Engineer: The target is a thioredoxin domain-containing protein, possibly just one domain of it: MNGKVSRNPMSIRTHLQSKDLERIQDNYIIFGYTPFCGTCKLAEKMLDIVNMSLKLDILKLDLNYYESLSTQYKISSVPVLIIVKDNEVVDTIFRFESVTSIYEILSKSIDE

The starting binder is a nanobody: EVQLVESGGGLVQPGGSLTLSCAASGFTFSRSSLAWYRQAPGKKRELVAGIYRTGRTEYADSVKGRFTISRDNAKNSVYLQMNSLRAEDTAVYYCAASVKSPDGHQDRQYWGQGTLVTVSS

Predicted structure:
């Protein structure tokens, strides 16, 4: 109703496309990549292994089609994990060192 | 300092040809992937063509058979040969590089400033 003080242009949802919004609720993970990114392919493989266990909602986005997202959250490198809880970004992670380290990071973000 | 400098843009008639060049510096060129993107007024930036470190190429459907991306590692340069140009190819063309970080866990994304291609009858 009154967005004039709490402007929702900063909401993560404003940067997503309608097809993305249909696949998520309030808590999810964004995996940001670009084509021709060698480290992105390895990171995606690690993430998929971790998610076989954690079963998180993961939205994989080619950031070339999400420039406003990159601008707002200052993303200049890929791959990146963006952790969203209650429709708010709570962390951004740029280092994909191992399956174990990713598992630990994402397990903590669940806070379960 | 990473730099990507595009050149070769200009005005050309439909059916014509143009070669874009991109000179790169500040990274190990042979160990990076390069791409050309374009952005027409009022439209989203779109991938045109890309070339992997290995020389493997990929093209947008709209340019297949008309455009050819190539690289010359000795000259730290990537090229876009554009043939059979159409009005819809009018755009600012950007050179981009995906450059692996020193720790090997990320790629940094770098962009040139762009070169304007106008196809007008």
């Amino acid at each position: 109703m009154n967005g004039k003080v709490s402007r929702n242009p900063m909401s993560i949802r404003t940067h997503l496309q309608s097809k993305d919004l249909e696949r998520i609720q309030d808590n999810y993970i964004i995996f940001g990549y670009t084509p021709f990114c060698g480290t992105c392919k390895l990171a995606e493989k690690m993430l998929d292994i971790v998610n076989m266990s954690l079963k998180l909602d993961i939205l994989k986005l080619d950031l070339n089609y999400y420039e406003s997202l990159s601008t707002q959250y200052k993303i200049s490198s890929v791959p990146v994990l963006i952790i969203v809880k209650d429709n708010e970004v709570v962390d951004t992670i740029f280092r994909f060192e191992s399956v174990t380290s990713i598992y630990e990071i994402l397990s903590k973000s669940i806070d379960e | 300092e990473v730099q990507l400098v595009e050149s070769g843009g200009g005005l050309v008639q439909p059916g014509g040809s143009l070669t874009l060049s991109c000179a790169a510096s500040g990274f190990t060129f042979s160990r990076s992937s390069l791409a050309w993107y374009r952005q027409a007024p009022g439209k989203k930036r779109e991938l045109v063509a890309g070339i992997y470190r290995t020389g493997r190429t990929e093209y947008a459907d709209s340019v297949k058979g008309r455009f050819t991306i190539s690289r010359d590692n000795a000259k730290n340069s990537v090229y876009l040969q554009m043939n059979s140009l159409r009005a819809e190819d009018t755009a600012v063309y950007y050179c981009a590089a995906s450059v692996k970080s020193p720790d090997g866990h990320q790629d940094r994304q770098y962009w040139g400033q762009g070169t304007l291609v106008t196809v007008s009858s």

Numbering runs sequentially along each chain, with no antibody scheme. How does the binder sit?

Analyst: The structures and effects on binding here are computed, so treat them as plausible guesses rather than measurements. The target's Phe36, on a loop, nestles among binder residues Ser33, Ala35, Leu47, Tyr52 and Glu58. The binder's CDR3 loop runs past target Cys37 and Thr39, pairs backbones with Ser76 and Val78, and reaches Phe94, Arg95 and Glu97. From the framework, Tyr37 hydrogen-bonds to target Asn64, and Arg45 forms a salt bridge with target Glu67.

Engineer: Is the binder substitution Gln106Thr bad news for binding?

Analyst: Neither good nor bad, by prediction, so the start remains the running best. In CDR3, glutamine hydrogen-bonds to target Ser77 and rests against Phe94. Threonine gives up that bond but touches target Val78 and Pro79 as well as Phe94, while binder Tyr52 gains a hydrogen bond to target Lys41. The exchanges may cancel out.

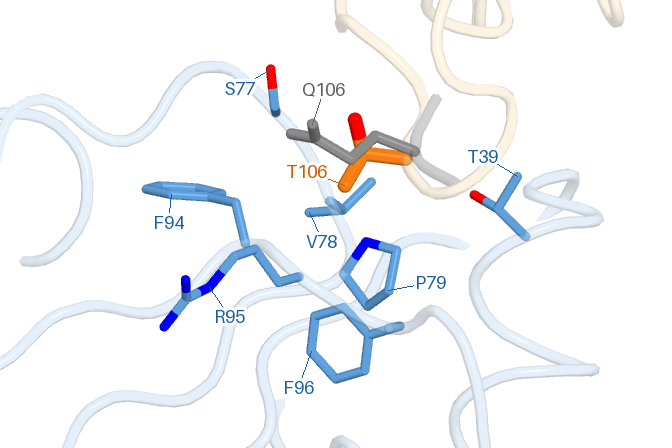
Gln106Thr, with the old side chain gray, the new one orange, and target residues including Ser77, Val78, Pro79 and Phe94 blue. Throughout, dashed lines are the polar contacts of just the one model drawn; the discussion ignores those that don't recur across predictions.

Engineer: If the Asp107Leu + Gln109Glu variant were built, would it beat the running best?

Analyst: Probably not; it is predicted to fall far short. Binder Asp107 hydrogen-bonds to target Thr39 and Val78, and binder Gln109 to target Thr34 and Ser76. The variant cannot be placed reliably, so its new contacts are unknown. Removing one charge and adding another may upset this polar stretch of CDR3, but neither substitution can be blamed alone.

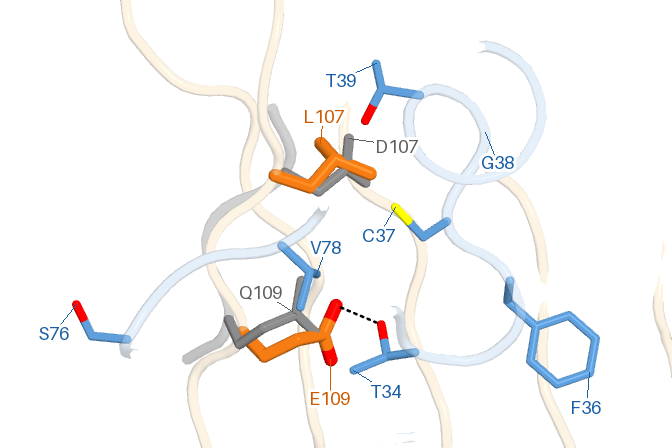
Asp107Leu + Gln109Glu near target Thr34, Thr39, Ser76 and Val78.

Engineer: Tell me whether His105Tyr + Gln106Asn leaves binding better or worse.

Analyst: Better in the predictions, and this becomes the running best. Where histidine meets only target Glu97, the larger tyrosine ring lies along Arg95, Phe96 and Glu97. Asparagine trades glutamine's contacts for a hydrogen bond to the backbone of target Phe94, and binder Arg108 gains one to target Ser76. Broader coverage of the loop may help, though the two substitutions share the credit here.

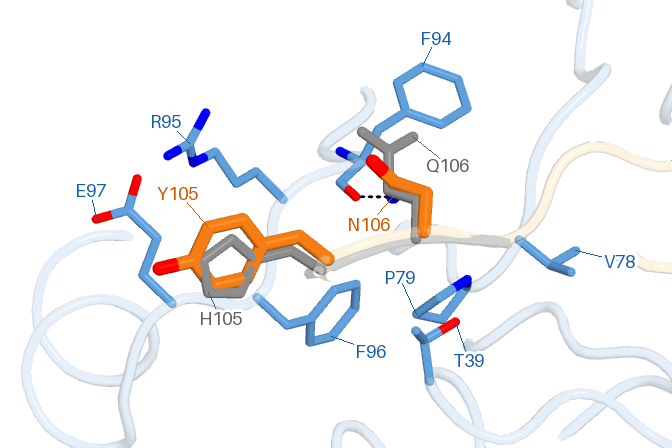
His105Tyr + Gln106Asn beside target Phe94, Arg95, Phe96 and Glu97.

Engineer: For Gln109Ile, which direction does binding move, if any?

Analyst: Downward: modelled binding deteriorates, so glutamine stays. Isoleucine still touches target Thr34 and Val78 and adds packing and a backbone bond with Ser76, but its hydrocarbon side chain cannot hydrogen-bond to Thr34. Binder Tyr105 also loses touch with target Phe96. I infer that this position prefers a polar group to extra packing.

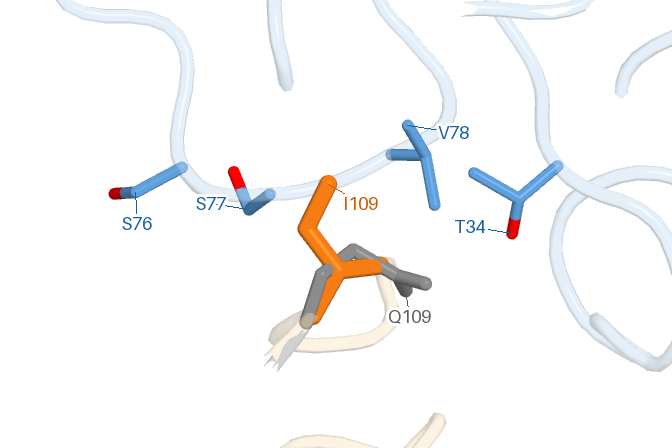
Gln109Ile with target Thr34, Ser76, Ser77 and Val78.

Engineer: Does Ser98Tyr strengthen binding?

Analyst: Yes, it is expected to, and it joins the running best. Serine, early in CDR3, only grazes target Thr34, Phe36 and Cys37, whereas tyrosine settles against Phe36. That aromatic contact may explain the gain, but other things shift too. Binder Gln109 switches its hydrogen bond from target Thr34 to Asn64, binder Ser33 loses its packing against Phe36, and the framework salt bridge disappears.

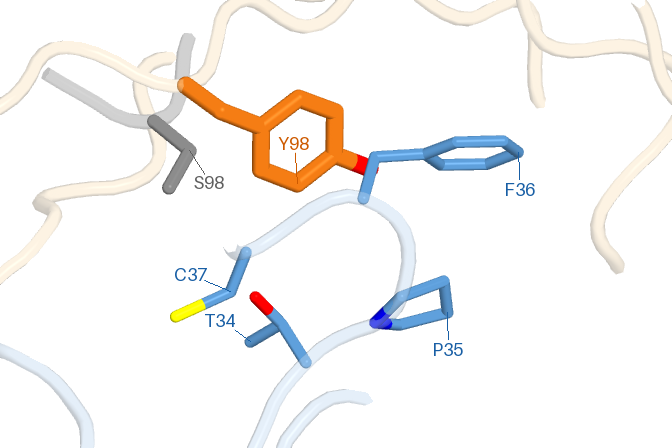
Ser98Tyr next to target Thr34, Pro35, Phe36 and Cys37.

Engineer: Does Asp107Glu impair binding?

Analyst: No; predicted binding is left about level, and the running best keeps aspartate. Both acids touch target Cys37, hydrogen-bond to Thr39 and pair backbones with Val78. The longer glutamate also reaches the backbone of target Gly38 and leans on Thr39, without evident benefit. Those two residues begin a helix, a setting that generally suits a negative charge.

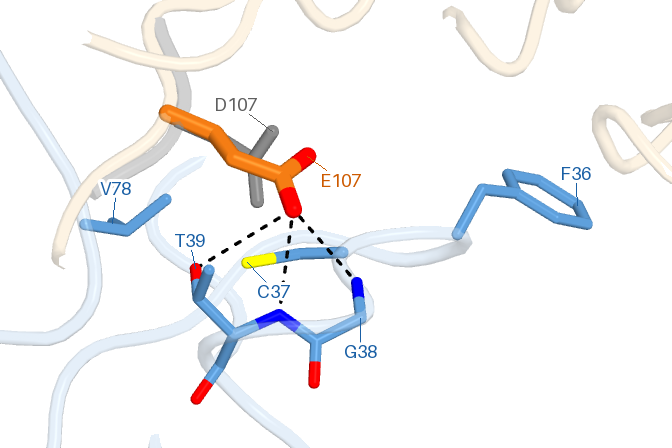
Asp107Glu by target Cys37, Gly38, Thr39 and Val78.

Engineer: Is Asn106Thr bad news for binding?

Analyst: Neither good nor bad, as computed, so asparagine stays. It touches target Ser77 and Val78 and hydrogen-bonds to the backbone at Val78, Pro79 and Phe94. Threonine instead fits against those last three residues. Close packing by a compact side chain apparently makes up for the lost bonds.

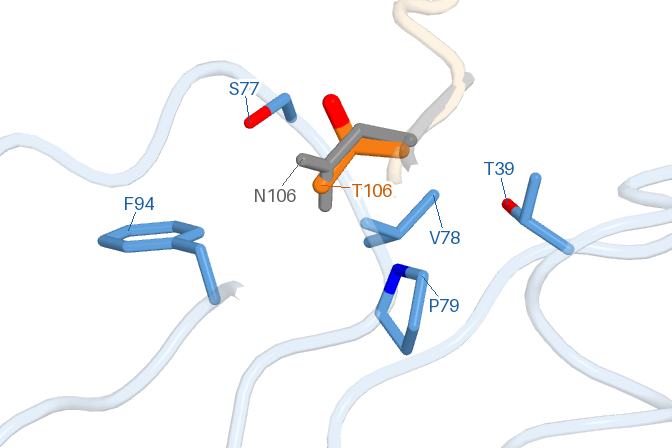
Asn106Thr among target Ser77, Val78, Pro79 and Phe94.

Engineer: Assuming Glu58Ile were built, would it beat the running best?

Analyst: Probably not; it is predicted to fall short. Either side chain at this CDR2 position lies against target Phe36. Binder Ser33 regains its packing there, while binder Asp107 loses a bond to the backbone of target Thr39. The local contacts don't explain the decline, but a greasier neighbour for an aromatic ring is not automatically an improvement.

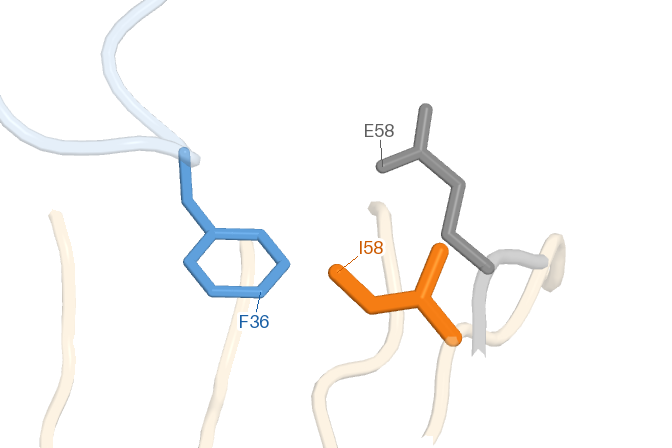
Glu58Ile beside target Phe36.

Engineer: Does Ser33Arg leave binding better or worse than the running best?

Analyst: Far worse, according to the prediction. This CDR1 serine only brushes target Phe36, while arginine presses against it and hydrogen-bonds to its backbone. Those added contacts don't account for the loss. Perhaps a long, charged side chain is hard to accommodate where the binder closes around the ring.

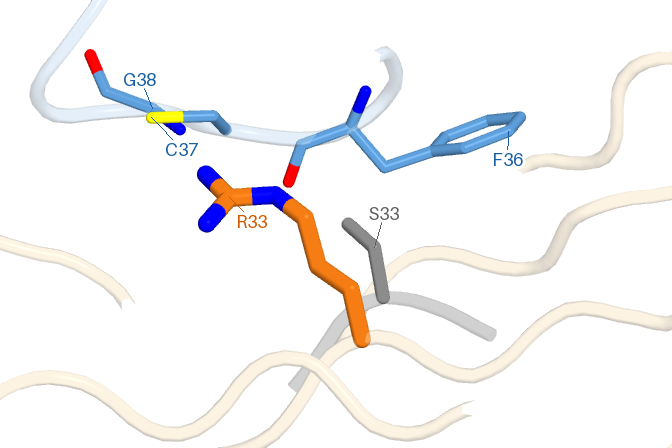
Ser33Arg near target Phe36, Cys37 and Gly38.

Engineer: For Asn106Phe, indicate the direction of any change in binding.

Analyst: Steeply downward in the modelling, so asparagine is kept. Its hydrogen bonds to the target backbone at Val78, Pro79 and Phe94 vanish, and phenylalanine touches only Ser77. Binder Asp107 also loses its bond to the backbone of target Thr39. Since threonine manages without asparagine's bonds, the ring's bulk is the likelier problem.

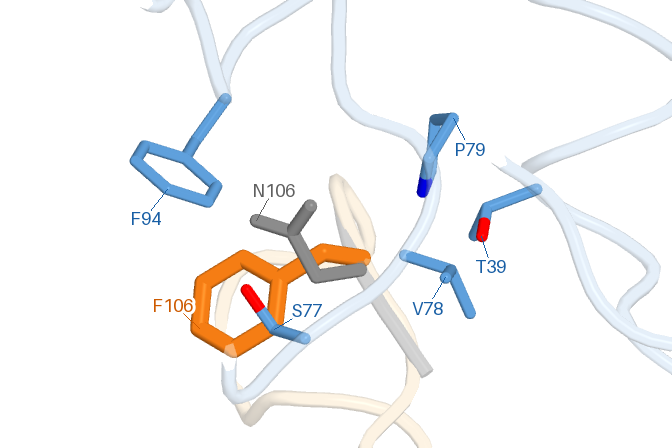
Asn106Phe with target Ser77, Val78, Pro79 and Phe94.

Engineer: Does Ser101Thr + Asp107Glu strengthen binding?

Analyst: Yes, predicted binding strengthens, and both substitutions enter the running best. Glutamate again keeps aspartate's main contacts and adds the bond to target Gly38. At binder position 101, in CDR3, neither serine nor threonine contacts the target consistently. Because Asp107Glu alone makes little difference, Thr101 seems to contribute, by itself or with glutamate. It might shape the loop, but the contacts don't show how.

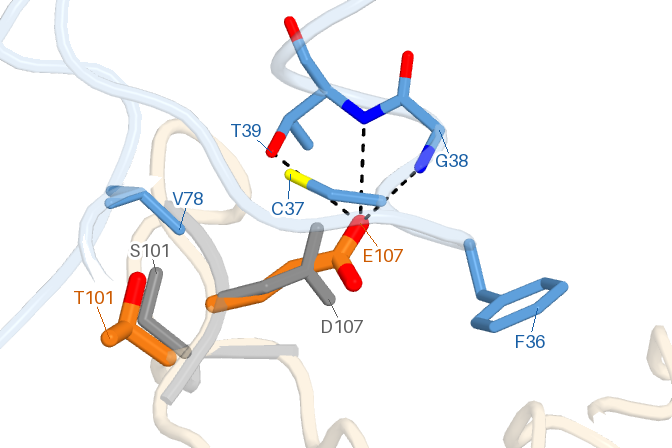
Ser101Thr + Asp107Glu, shown with target Cys37, Gly38, Thr39 and Val78.

Engineer: On this new background, does Asn106Thr impair binding?

Analyst: No; binding is expected to stay about the same, and the running best is unchanged. Threonine replaces asparagine's bonds to the target backbone with a hydrogen bond to Ser77, and sits against Ser77, Val78, Pro79 and Phe94. Again, the site seems to accept either compact polar residue.

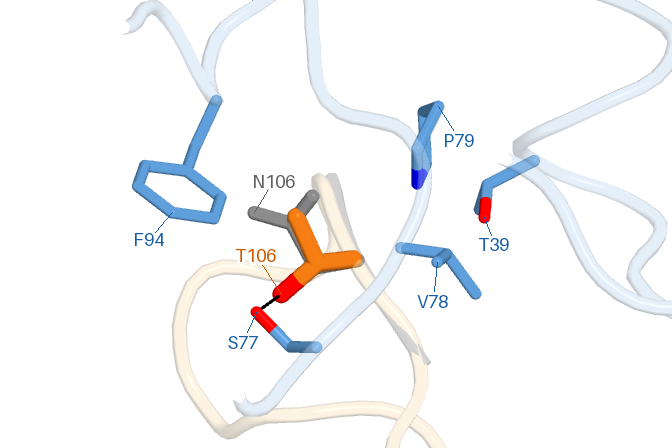
Asn106Thr alongside target Thr39, Ser77, Val78, Pro79 and Phe94.

Engineer: Is Arg108Leu bad news for binding?

Analyst: The prediction is neither good nor bad, so arginine remains. Both side chains at this CDR3 position rest on target Ser77. Leucine can plausibly stand in for arginine's hydrocarbon stem, which suggests the positive charge adds little here.

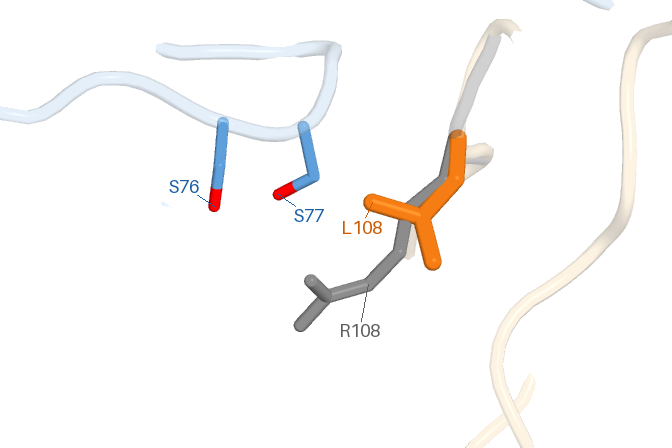
Arg108Leu next to target Ser76 and Ser77.

Engineer: Would an Ala35Met + Gln109His variant beat the running best?

Analyst: Probably not; its computed binding is much weaker. Methionine, in CDR1, contacts target Phe36 as alanine does, while histidine loses glutamine's hydrogen bond to target Asn64 and scarcely reaches it. Binder Tyr98 gains packing and a hydrogen bond with target Thr34, and binder Arg108 leaves target Ser77. Crowding around Phe36, the lost polar bond, or both could be responsible.

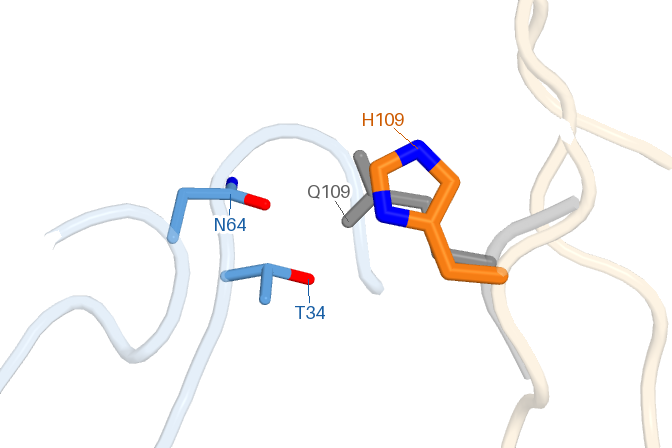
Gln109His near target Thr34 and Asn64.

Engineer: Tell me whether the reversion Tyr105His makes binding better or worse.

Analyst: Worse, as modelled, so tyrosine stays. It spans target Arg95, Phe96 and Glu97, whereas histidine holds only Arg95. A new contact between binder Tyr98 and target Thr34 doesn't compensate. This variant isolates position 105 and supports the idea that the larger ring helps by covering more of that loop.

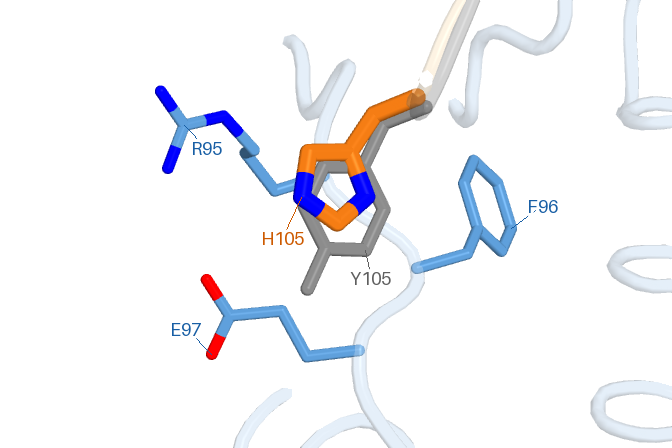
Tyr105His beside target Arg95, Phe96 and Glu97.

Engineer: Which way, if any, does Asn106Ser + Glu107Tyr move binding?

Analyst: Downward, by prediction, and neither is carried forward. Serine retains only the bond to the backbone of target Phe94. Tyrosine lies over target Cys37, Gly38 and Thr39 and keeps the backbone pairing with Val78, but loses glutamate's bonds to the helix. Binder Tyr105 gains a backbone bond to target Thr39, while binder Ser33 loses its bond to target Phe36. Weaker polar anchoring is a plausible cause, though I can't divide it between the substitutions.

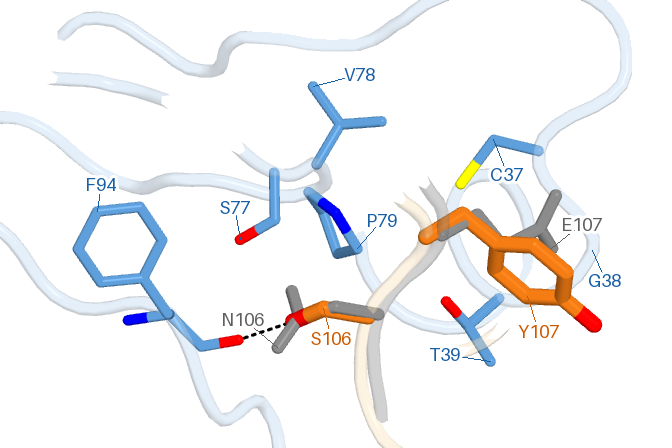
Asn106Ser + Glu107Tyr among target Cys37, Gly38, Thr39, Val78 and Phe94.

Engineer: Does the reversion Tyr98Ser strengthen binding?

Analyst: Yes, it is predicted to, making this the running best. Serine gives up tyrosine's packing and only skims target Phe36 and Cys37. Binder Tyr105 gains a hydrogen bond to target Arg95 and binder Gln109 meets target Thr34, while binder Tyr37 loses its packing against target Asn64. The opposite substitution is favored before Thr101 and Glu107 arrive, so the preference may depend on the rest of CDR3. The local contacts don't explain the reversal.

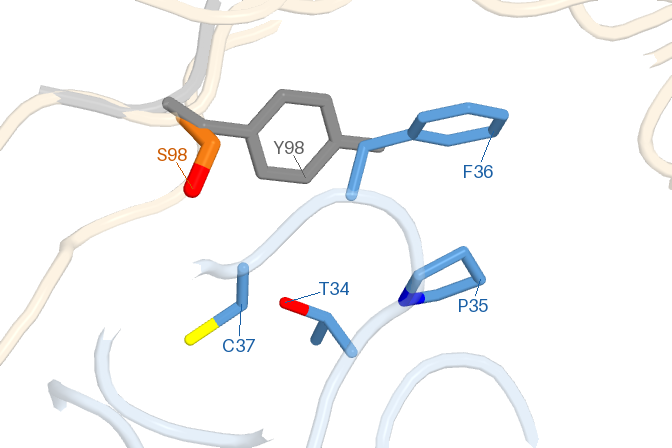
Tyr98Ser with target Thr34, Pro35, Phe36 and Cys37.

Engineer: Which design is best overall?

Analyst: The one carrying Ser101Thr + His105Tyr + Gln106Asn + Asp107Glu. It is predicted to bind far better than the start, and its interface is modelled with confidence: EVQLVESGGGLVQPGGSLTLSCAASGFTFSRSSLAWYRQAPGKKRELVAGIYRTGRTEYADSVKGRFTISRDNAKNSVYLQMNSLRAEDTAVYYCAASVKTPDGYNERQYWGQGTLVTVSS

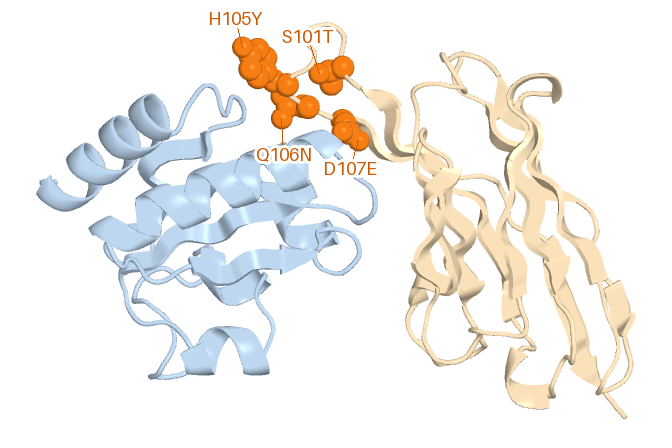
The whole final complex, with the target pale blue, the binder pale orange, and side chains that differ from the start as orange spheres.

Engineer: What does this target want from a binder?

Analyst: The predictions favor a cradle for target Phe36, built from binder Ser33, Ala35, Leu47, Tyr52 and Glu58, together with a closely fitted CDR3. In that loop they favor tyrosine at 105, covering target Arg95 to Glu97, and a modest polar residue such as asparagine or threonine at 106. An acid at 107 suits the helix start at target Gly38 and Thr39, with glutamate doing best alongside binder Thr101. Glutamine at 109 offers a hydrogen bond to target Thr34 or Asn64. Framework Tyr37 and Arg45 add polar contacts with target Asn64 and Glu67, though no variant tests them. Binder position 108 tolerates leucine, and 98 needs judging in context.

The predictions argue against arginine at 33, isoleucine at 58 or 109, and phenylalanine at 106. Removing the acid at 107 or enlarging Ala35 also looks risky, though that evidence comes only from paired substitutions.